Target, YopX protein domain-containing protein: MNSFKQWFRLINNQKPVGFLKILDDNTQLFSKDNYAWSTQKITYEKAFHWSGIVDRNNYPLFENDIIALRLTSQPNPKKQYMIIFDETLQQFFLNDLNSDERLTLFAGKLPIINKQEITFIGVSI

Starting nanobody, numbered sequentially along the chain: QVQLVETGGGLVQPGGSLRLSCTASGFSISGHLMTWYRQAPGKQRELVAVISNKGDLTNYTDSVRGRFTISRDNTKNMVYLQMNSLKPEDTAVYYCNVYGSDSWGQGTQVTVSS

This is the structural model for those sequences.
């Protein structure tokens, strides 16, 4: 399934419960694992937007995901960020978990981080 | 008053190297995400590299990854693009910019030809 206009991680009772894709024709497809998709609905309270990027294993990253970046050789400390979606600007940002810094996730079509350096840590709920 | 001046372009053979410099005046680059773009004749301007305000995050388009290196010196108010293993398809005018700005310098011509 390659053609969609929106992709979400779904949250219910403060837990990830699945995923939603909205296709270009507005068909809604649901999945527990981002692999098997069906029209059988999943109950959810919140939907976190797909960020437009994937991690080093090609798994999609969503709003409120926490990631670690390997910026140098293996023994160096990793930096951690949370992916934020700003509803007003309709834009994604990276919030540095150890400072007040917020960086745009994209410069045009180019993410500011290299997917090969991204490790998924968890979801902030 | 706000100005970005690109230098270091030239004619080079395939496989050669060039180092581009971008000098900013009228503002400090230290608070800004900085970019390099290029525009080949008859094509749209395309982003090729980005560097965060502190220089600790960089990324590149796939066409230049592993060959080009973006860097910055905030104390000198400069941004650089080291271009190695140059190919004819890298021929373009290269521009630096503050991300989000519509204000462009004249750029610097890079021509890769035998």
């Amino acid at each position: 399934m390659n053609s969609f206009k929106q992709w979400f991680r779904l949250i219910n009772n403060q837990k990830p419960v699945g995923f939603l894709k909205i296709l270009d024709d507005n068909t809604q497809l649901f999945s527990k694992d981002n692999y098997a998709w069906s029209t059988q609905k999943i109950t959810y309270e919140k939907a976190f937007h797909w960020s437009g990027i994937v991690d080093r294993n090609n798994y999609p990253l969503f709003e409120n995901d926490i990631i670690a970046l390997r910026l140098t050789s293996q023994p160096n400390p990793k930096k951690q960020y949370m992916i934020i979606f700003d509803e007003t600007l309709q834009q994604f940002f990276l919030n540095d978990l150890n400072s007040d810094e917020r960086l745009t996730l994209f410069a045009g079509k180019l993410p500011i981080i290299n997917k090969q350096e991204i490790t998924f840590i968890g979801v902030s709920i | 008053q706000v100005q970005l001046v690109e230098t270091g372009g030239g004619l080079v053979q395939p496989g050669g190297s060039l180092r581009l410099s971008c000098t900013a005046s009228g503002f400090s680059i230290s608070g800004h995400l900085m970019t390099w773009y290029r525009q080949a004749p008859g094509k749209q301007r395309e982003l090729v590299a980005v560097i965060s305000n502190k220089g600790d995050l960089t990324n590149y388009t796939d066409s230049v990854r592993g060959r080009f290196t973006i860097s910055r010196d905030n104390t000198k108010n400069m941004v650089y693009l080291q271009m190695n293993s140059l190919k004819p398809e890298d021929t373009a005018v290269y521009y630096c910019n503050v991300y989000g700005s519509d204000s462009w310098g004249q750029g610097t011509q890079v021509t890769v030809s035998s």

All structures and binding effects here were predicted by computation, and none was measured in an experiment.

## Mutant 1

Leu57Ile + Asn59Asp greatly reduced predicted binding, leaving no reliable pose. In the binder's CDR2, Leu57 had rested against target Ile113. Asn59 had hydrogen-bonded to the backbone of target Pro111 and Ile113 and touched Ile112, Ile113 and Asn114. Aspartate cannot donate side-chain hydrogen bonds as asparagine does, a possible cause, although Ile57 may have contributed.

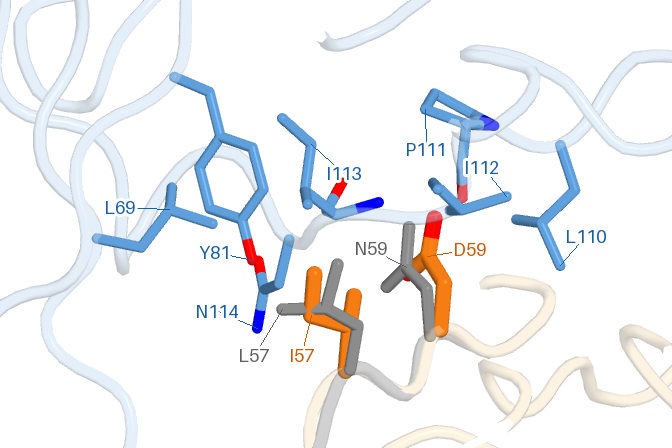
Leu57Ile + Asn59Asp laid onto the earlier pose near target Pro111 to Asn114, with old side chains gray, new ones orange and target residues blue. Only one of the repeated predictions is pictured each time, with dashes for its possible hydrogen bonds; the text counts only contacts that most of the models share.

## Mutant 2

Thr35Ser + Tyr99Trp was predicted to bind much worse and could not be placed with confidence. Thr35 in CDR1 had no steady target contact, whereas Tyr99 in CDR3 had lain against target Thr104 and Ala107 and hydrogen-bonded to the Gly108 backbone. Tryptophan is bulkier and lacks the hydroxyl, so it is the likelier culprit.

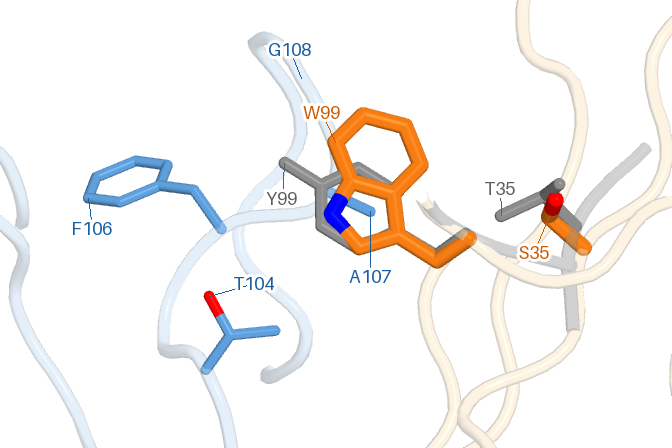
Thr35Ser + Tyr99Trp with target Thr104, Phe106, Ala107 and Gly108.

## Mutant 3

Asn53Tyr + Tyr99Met came out behind in the prediction. In CDR2, Tyr53 settled against target Glu101 and Leu103, which asparagine had only grazed. Met99 kept the contacts with target Thr104 and Ala107 but lost the hydrogen bond to Gly108, which may have outweighed the added packing.

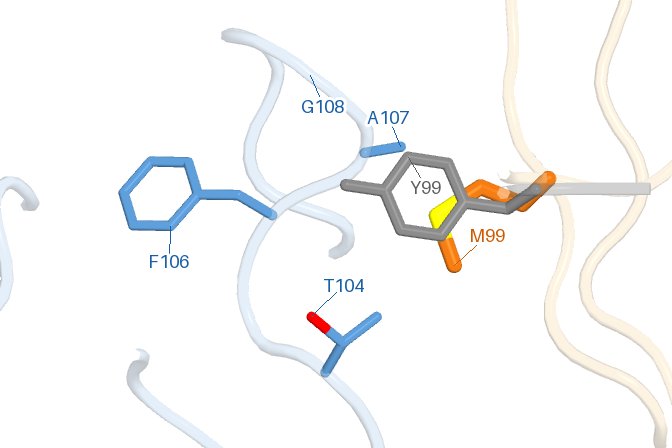
Tyr99Met with target Thr104, Phe106, Ala107 and Gly108.

## Mutant 4

Asn59Thr alone sharply reduced predicted binding, and no dependable pose emerged. Threonine is shorter and branched, and in this background it probably could not replace the amide's bonds to the backbone of target Pro111 and Ile113.

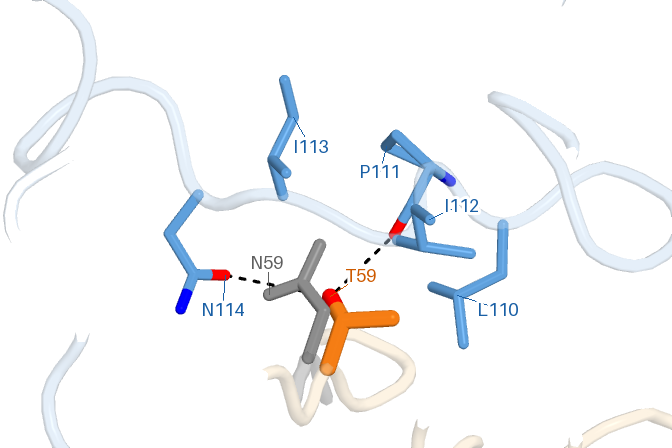
Asn59Thr beside target Leu110 to Asn114.

## Mutant 5

Asn59Gln also fell far behind in the prediction, without a trustworthy pose. Glutamine keeps the amide but holds it one carbon farther out, suggesting that the bonds to the target backbone depended on reach as well as chemistry.

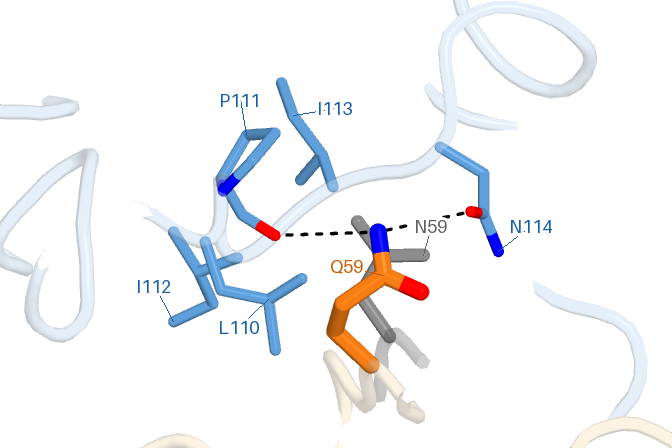
Asn59Gln beside target Leu110 to Asn114.

## Mutant 6

With His32Phe, predicted binding was reduced. Neither side chain at this CDR1 position touched the target steadily, so the contacts do not explain the loss.

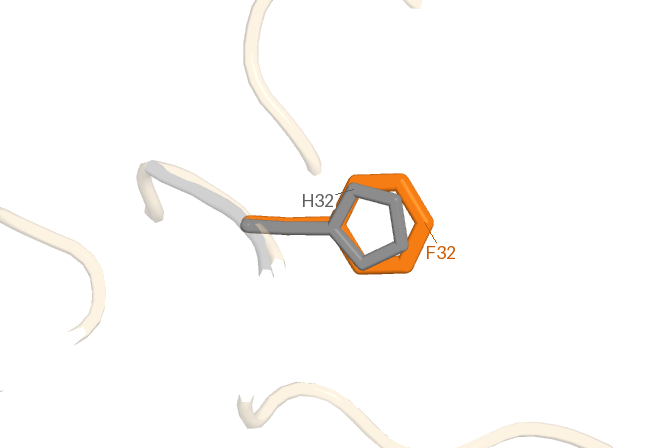
His32Phe, with no target residue close enough to be drawn.

## Mutant 7

His32Lys + Thr58Gly improved predicted binding and became the best design so far. Lys32 made no steady target contact. In CDR2, Thr58 had only brushed target Ile112 and Asn114, but Gly58 formed a backbone-to-backbone hydrogen bond with Ile112. Binder Leu57 also gained contact with target Leu69, and Tyr99 with target Gly108. Glycine may have let the two backbones approach, though neither substitution was tested alone.

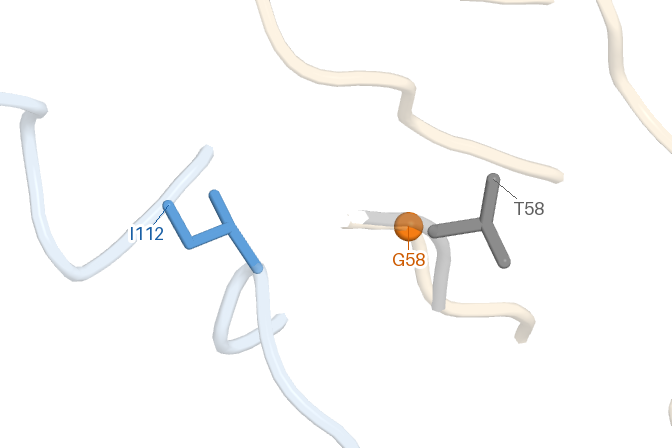
Thr58Gly beside target Ile112.

## Mutant 8

Lys54Ile came out ahead in the prediction and was carried forward with Lys32 and Gly58. In CDR2, Lys54 had formed a salt bridge with target Glu101. The pose shifted, and Ile54 nestled among target Leu69, Tyr81, Leu103 and Ile113.

Binder Asp56 traded its salt bridge with target Lys79 for hydrogen bonds to Ser73. Binder Ser52 gained contact with target Ile112, while Val50 lost touch with target Ala107 and Ile112. Covering a hydrophobic patch was apparently worth more than two salt bridges, which often contribute little when exposed to water.

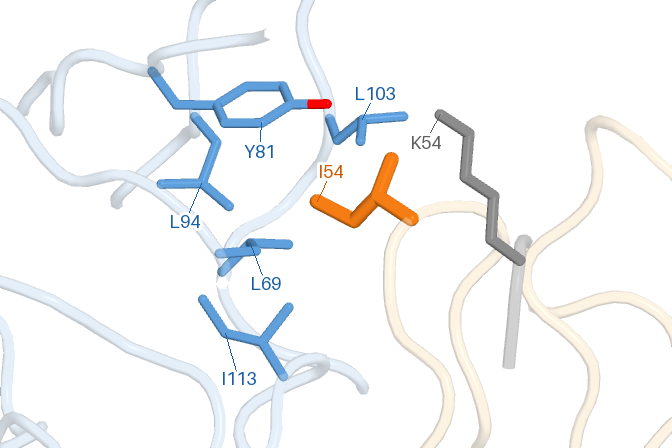
Lys54Ile with target Leu69, Tyr81, Leu94, Leu103 and Ile113, the old binder laid onto the new pose.

## Mutant 9

Ile54Phe + Tyr99Val was predicted to bind far worse than the best design so far. Phe54 left the hydrophobic patch and only skimmed target Glu101. Val99 lost the bond to target Gly108 and hardly reached Thr104, Phe106 and Ala107. As the pose moved, binder Asp56 returned from target Ser73 to Lys79. Two anchors were weakened together, so the blame cannot be divided.

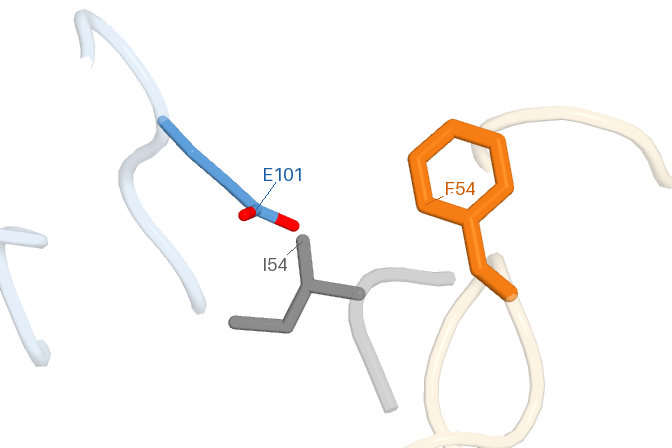
Ile54Phe near target Glu101, the old binder laid onto the new pose.

## Mutant 10

Leu33Trp + Asp56Asn reduced predicted binding. In CDR1, Leu33 had touched only target Ile112, while Trp33 also reached Leu69, Tyr81, Leu103 and Ile113 and hydrogen-bonded to Tyr81. However, the pose shifted and binder Ile54 lost contact with Tyr81, suggesting competition for one patch.

Asn56 removed a negative charge near target Glu117 and bonded to Thr72, but gave up Asp56's contact with Leu71 and bonds to Ser73. Either substitution could account for the loss.

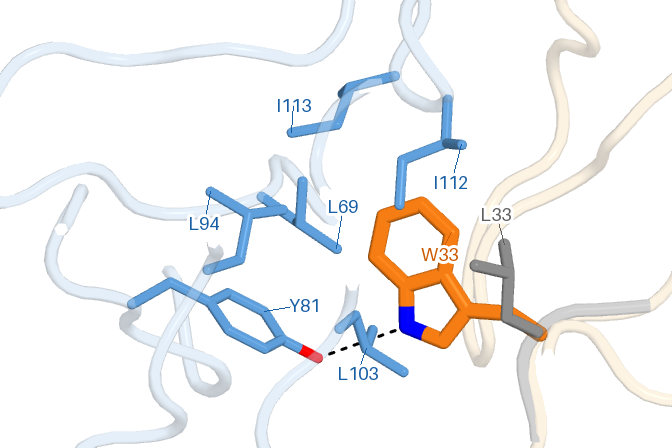
Leu33Trp with target Leu69, Tyr81, Leu103, Ile112 and Ile113, the old binder laid onto the new pose.

## Mutant 11

Met34Leu + Asn59Thr was predicted to bind better and became the best design so far. Position 34 in CDR1 had no steady target contact before or after. Thr59 kept the hydrogen bond to the target Pro111 backbone, dropped the one to Ile113, and leaned against Pro111 and Asn114. Binder Ser52 gained a bond to the target Ile112 backbone, and Val50 regained contact with target Ala107.

The same Asn59Thr substitution had been very costly in the starting design. The pose adopted with Gly58 and Ile54 may have suited threonine better, or Leu34 may have helped indirectly.

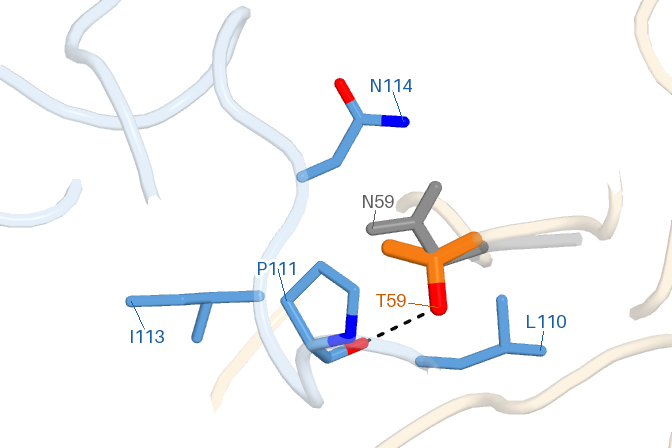
Asn59Thr with target Leu110, Pro111, Ile113 and Asn114.

## Mutant 12

Asp56Tyr + Gly58Ser put the design far behind in the prediction, with no credible pose. Asp56 had touched target Leu71 and hydrogen-bonded to Thr72, Ser73 and, through its own backbone, Glu117. The Gly58 backbone was by then bonded to target Asn114. A large ring at 56 or any side chain at 58 could have crowded this close fit.

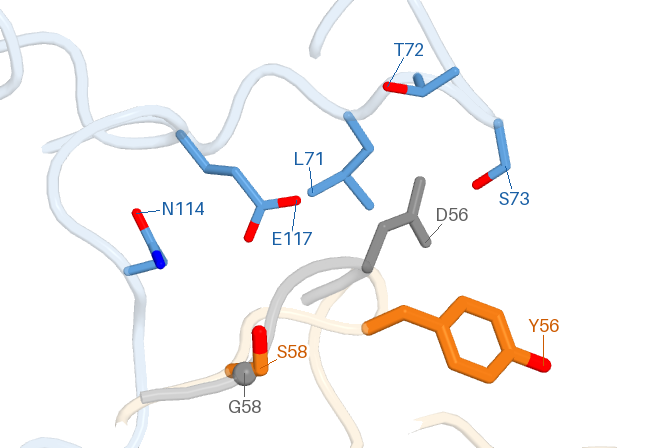
Asp56Tyr + Gly58Ser laid onto the earlier pose near target Leu71, Thr72, Ser73, Asn114 and Glu117.

## Mutant 13

Predicted binding dropped steeply with Ser52Leu + Leu57Lys, and the binder's placement became uncertain. In CDR2, Ser52 had touched target Ile112 and bonded to its backbone, and leucine has no hydroxyl to offer. Leu57 had lain against target Asn114 and Glu117, with a backbone bond to the latter. Lysine might have paired with that glutamate, but no benefit showed in this combination.

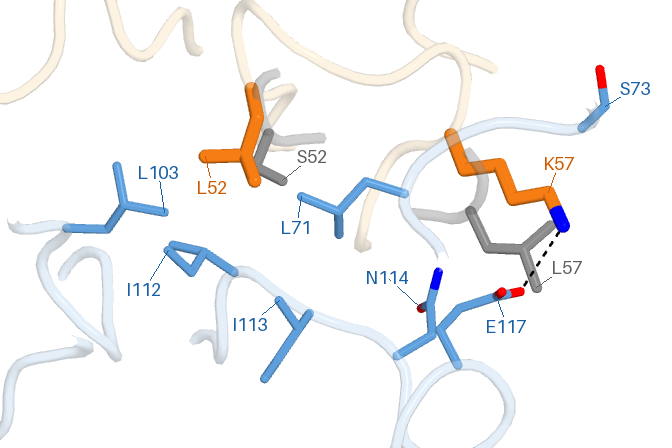
Ser52Leu + Leu57Lys with target Ile112, Ile113, Asn114 and Glu117.

## Mutant 14

Leu57Arg + Thr59Ile was predicted to bind much worse and gave no convincing pose. Isoleucine keeps threonine's branching but lacks the hydroxyl that presumably bonded to the target Pro111 backbone. Arginine may also have fitted less neatly than leucine against target Asn114 and Glu117.

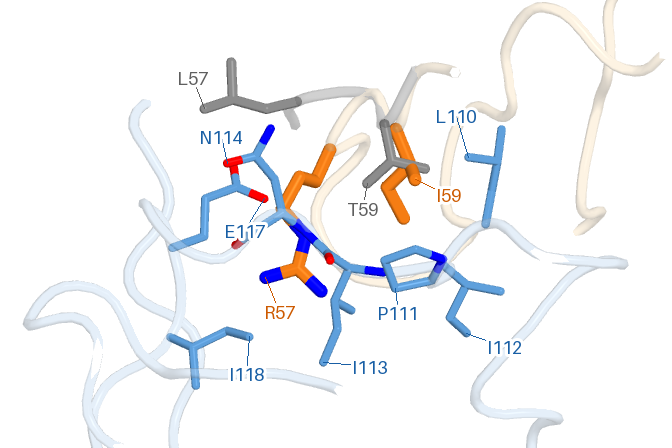
Leu57Arg + Thr59Ile laid onto the earlier pose near target Pro111, Asn114 and Glu117.

## Mutant 15

Asp56His + Leu57Arg heavily reduced predicted binding, again leaving the pose unresolved. Replacing Asp56 and adding a positive charge looks attractive beside target Glu117. Yet the larger side chains may have disrupted the bonds to target Thr72 and Ser73, along with the backbone bonds both positions had made to Glu117.

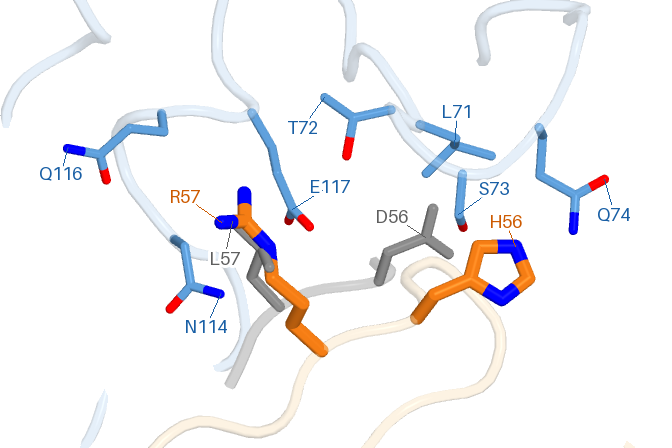
Asp56His + Leu57Arg with target Leu71, Thr72, Ser73, Asn114 and Glu117.

## Mutant 16

Leu33Phe + Ile54Phe came out far behind in the prediction. Phe33 extended its contacts from target Ile112 to Leu103 and Ile113, but Phe54 abandoned the hydrophobic patch for target Leu71. In the shifted pose, binder Asn53 bonded to target Tyr81, while Ser52 lost its bond to target Ile112 and Val50 lost target Ala107 and Leu110. Phe54 missed the patch in both mutants that carried it, suggesting that shape mattered as well as hydrophobicity.

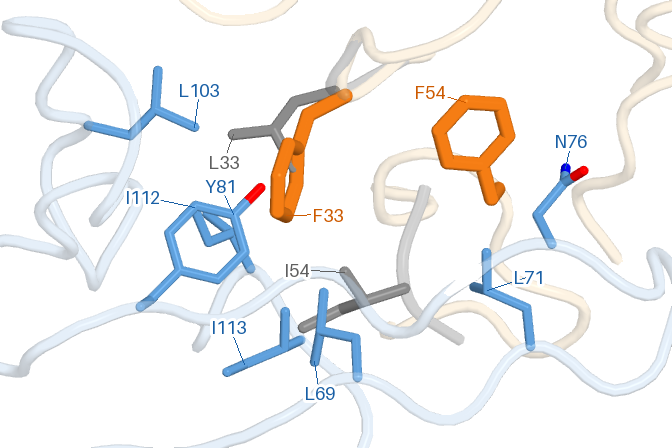
Leu33Phe + Ile54Phe with target Leu71, Tyr81, Leu103, Ile112 and Ile113, the old binder laid onto the new pose.

## Mutant 17

Asp56Thr + Leu57Glu was predicted to bind worse. Thr56 stayed against target Leu71 and hydrogen-bonded to Thr72 and Glu117, but the bonds to Ser73 disappeared. Glu57 kept leucine's contacts with target Asn114 and Glu117, while placing an acid beside that glutamate. Either the missing bonds or charge repulsion could explain the result.

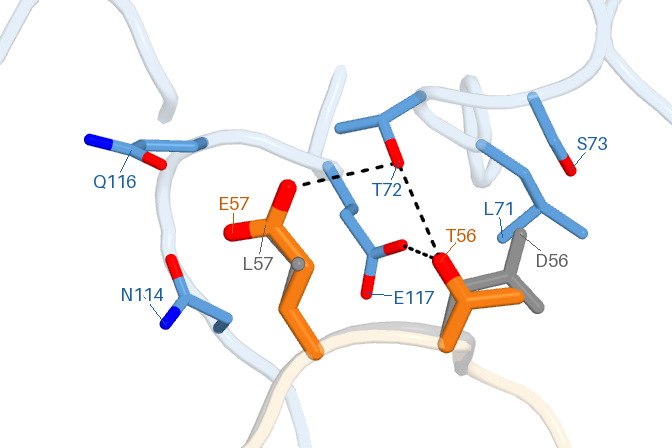
Asp56Thr + Leu57Glu with target Leu71, Thr72, Ser73, Asn114 and Glu117.

## What this target wants

Mutant 11 was the best design overall, carrying His32Lys + Met34Leu + Lys54Ile + Thr58Gly + Asn59Thr. It was predicted to bind far better than the starting nanobody, with a confidently modelled interface.

Final sequence: QVQLVETGGGLVQPGGSLRLSCTASGFSISGKLLTWYRQAPGKQRELVAVISNIGDLGTYTDSVRGRFTISRDNTKNMVYLQMNSLKPEDTAVYYCNVYGSDSWGQGTQVTVSS

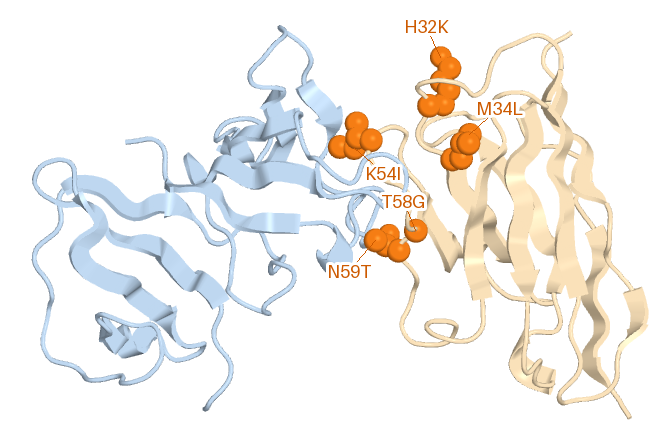
The final complex, with the target pale blue, the binder pale orange and side chains that differ from the start as orange spheres.

The predictions favor an interface carried mainly by CDR2. The clearest preference is for a branched aliphatic side chain, isoleucine, at binder position 54, against target Leu69, Tyr81, Leu103 and Ile113. They also favor small residues that hydrogen-bond along target Pro111 to Asn114: Ser52, Gly58 through its backbone, and Thr59, which was favored only in the later background.

Around that core, the predictions support keeping Asp56 for its bonds to target Ser73 despite the nearby Glu117, Leu57 against target Asn114 and Glu117, and Tyr99 for its bond to the target Gly108 backbone. Binder Leu33 covers target Ile112, while Leu47 and Val50 provide nonpolar contact with target Ala107 and Leu110.

The predictions argue against aromatic rings at binder positions 33 and 54, bulky residues at 52 and 56, charges at 57, and losing the hydroxyl at 59 or 99. Most of these warnings come from paired substitutions, so they are less certain for any single position.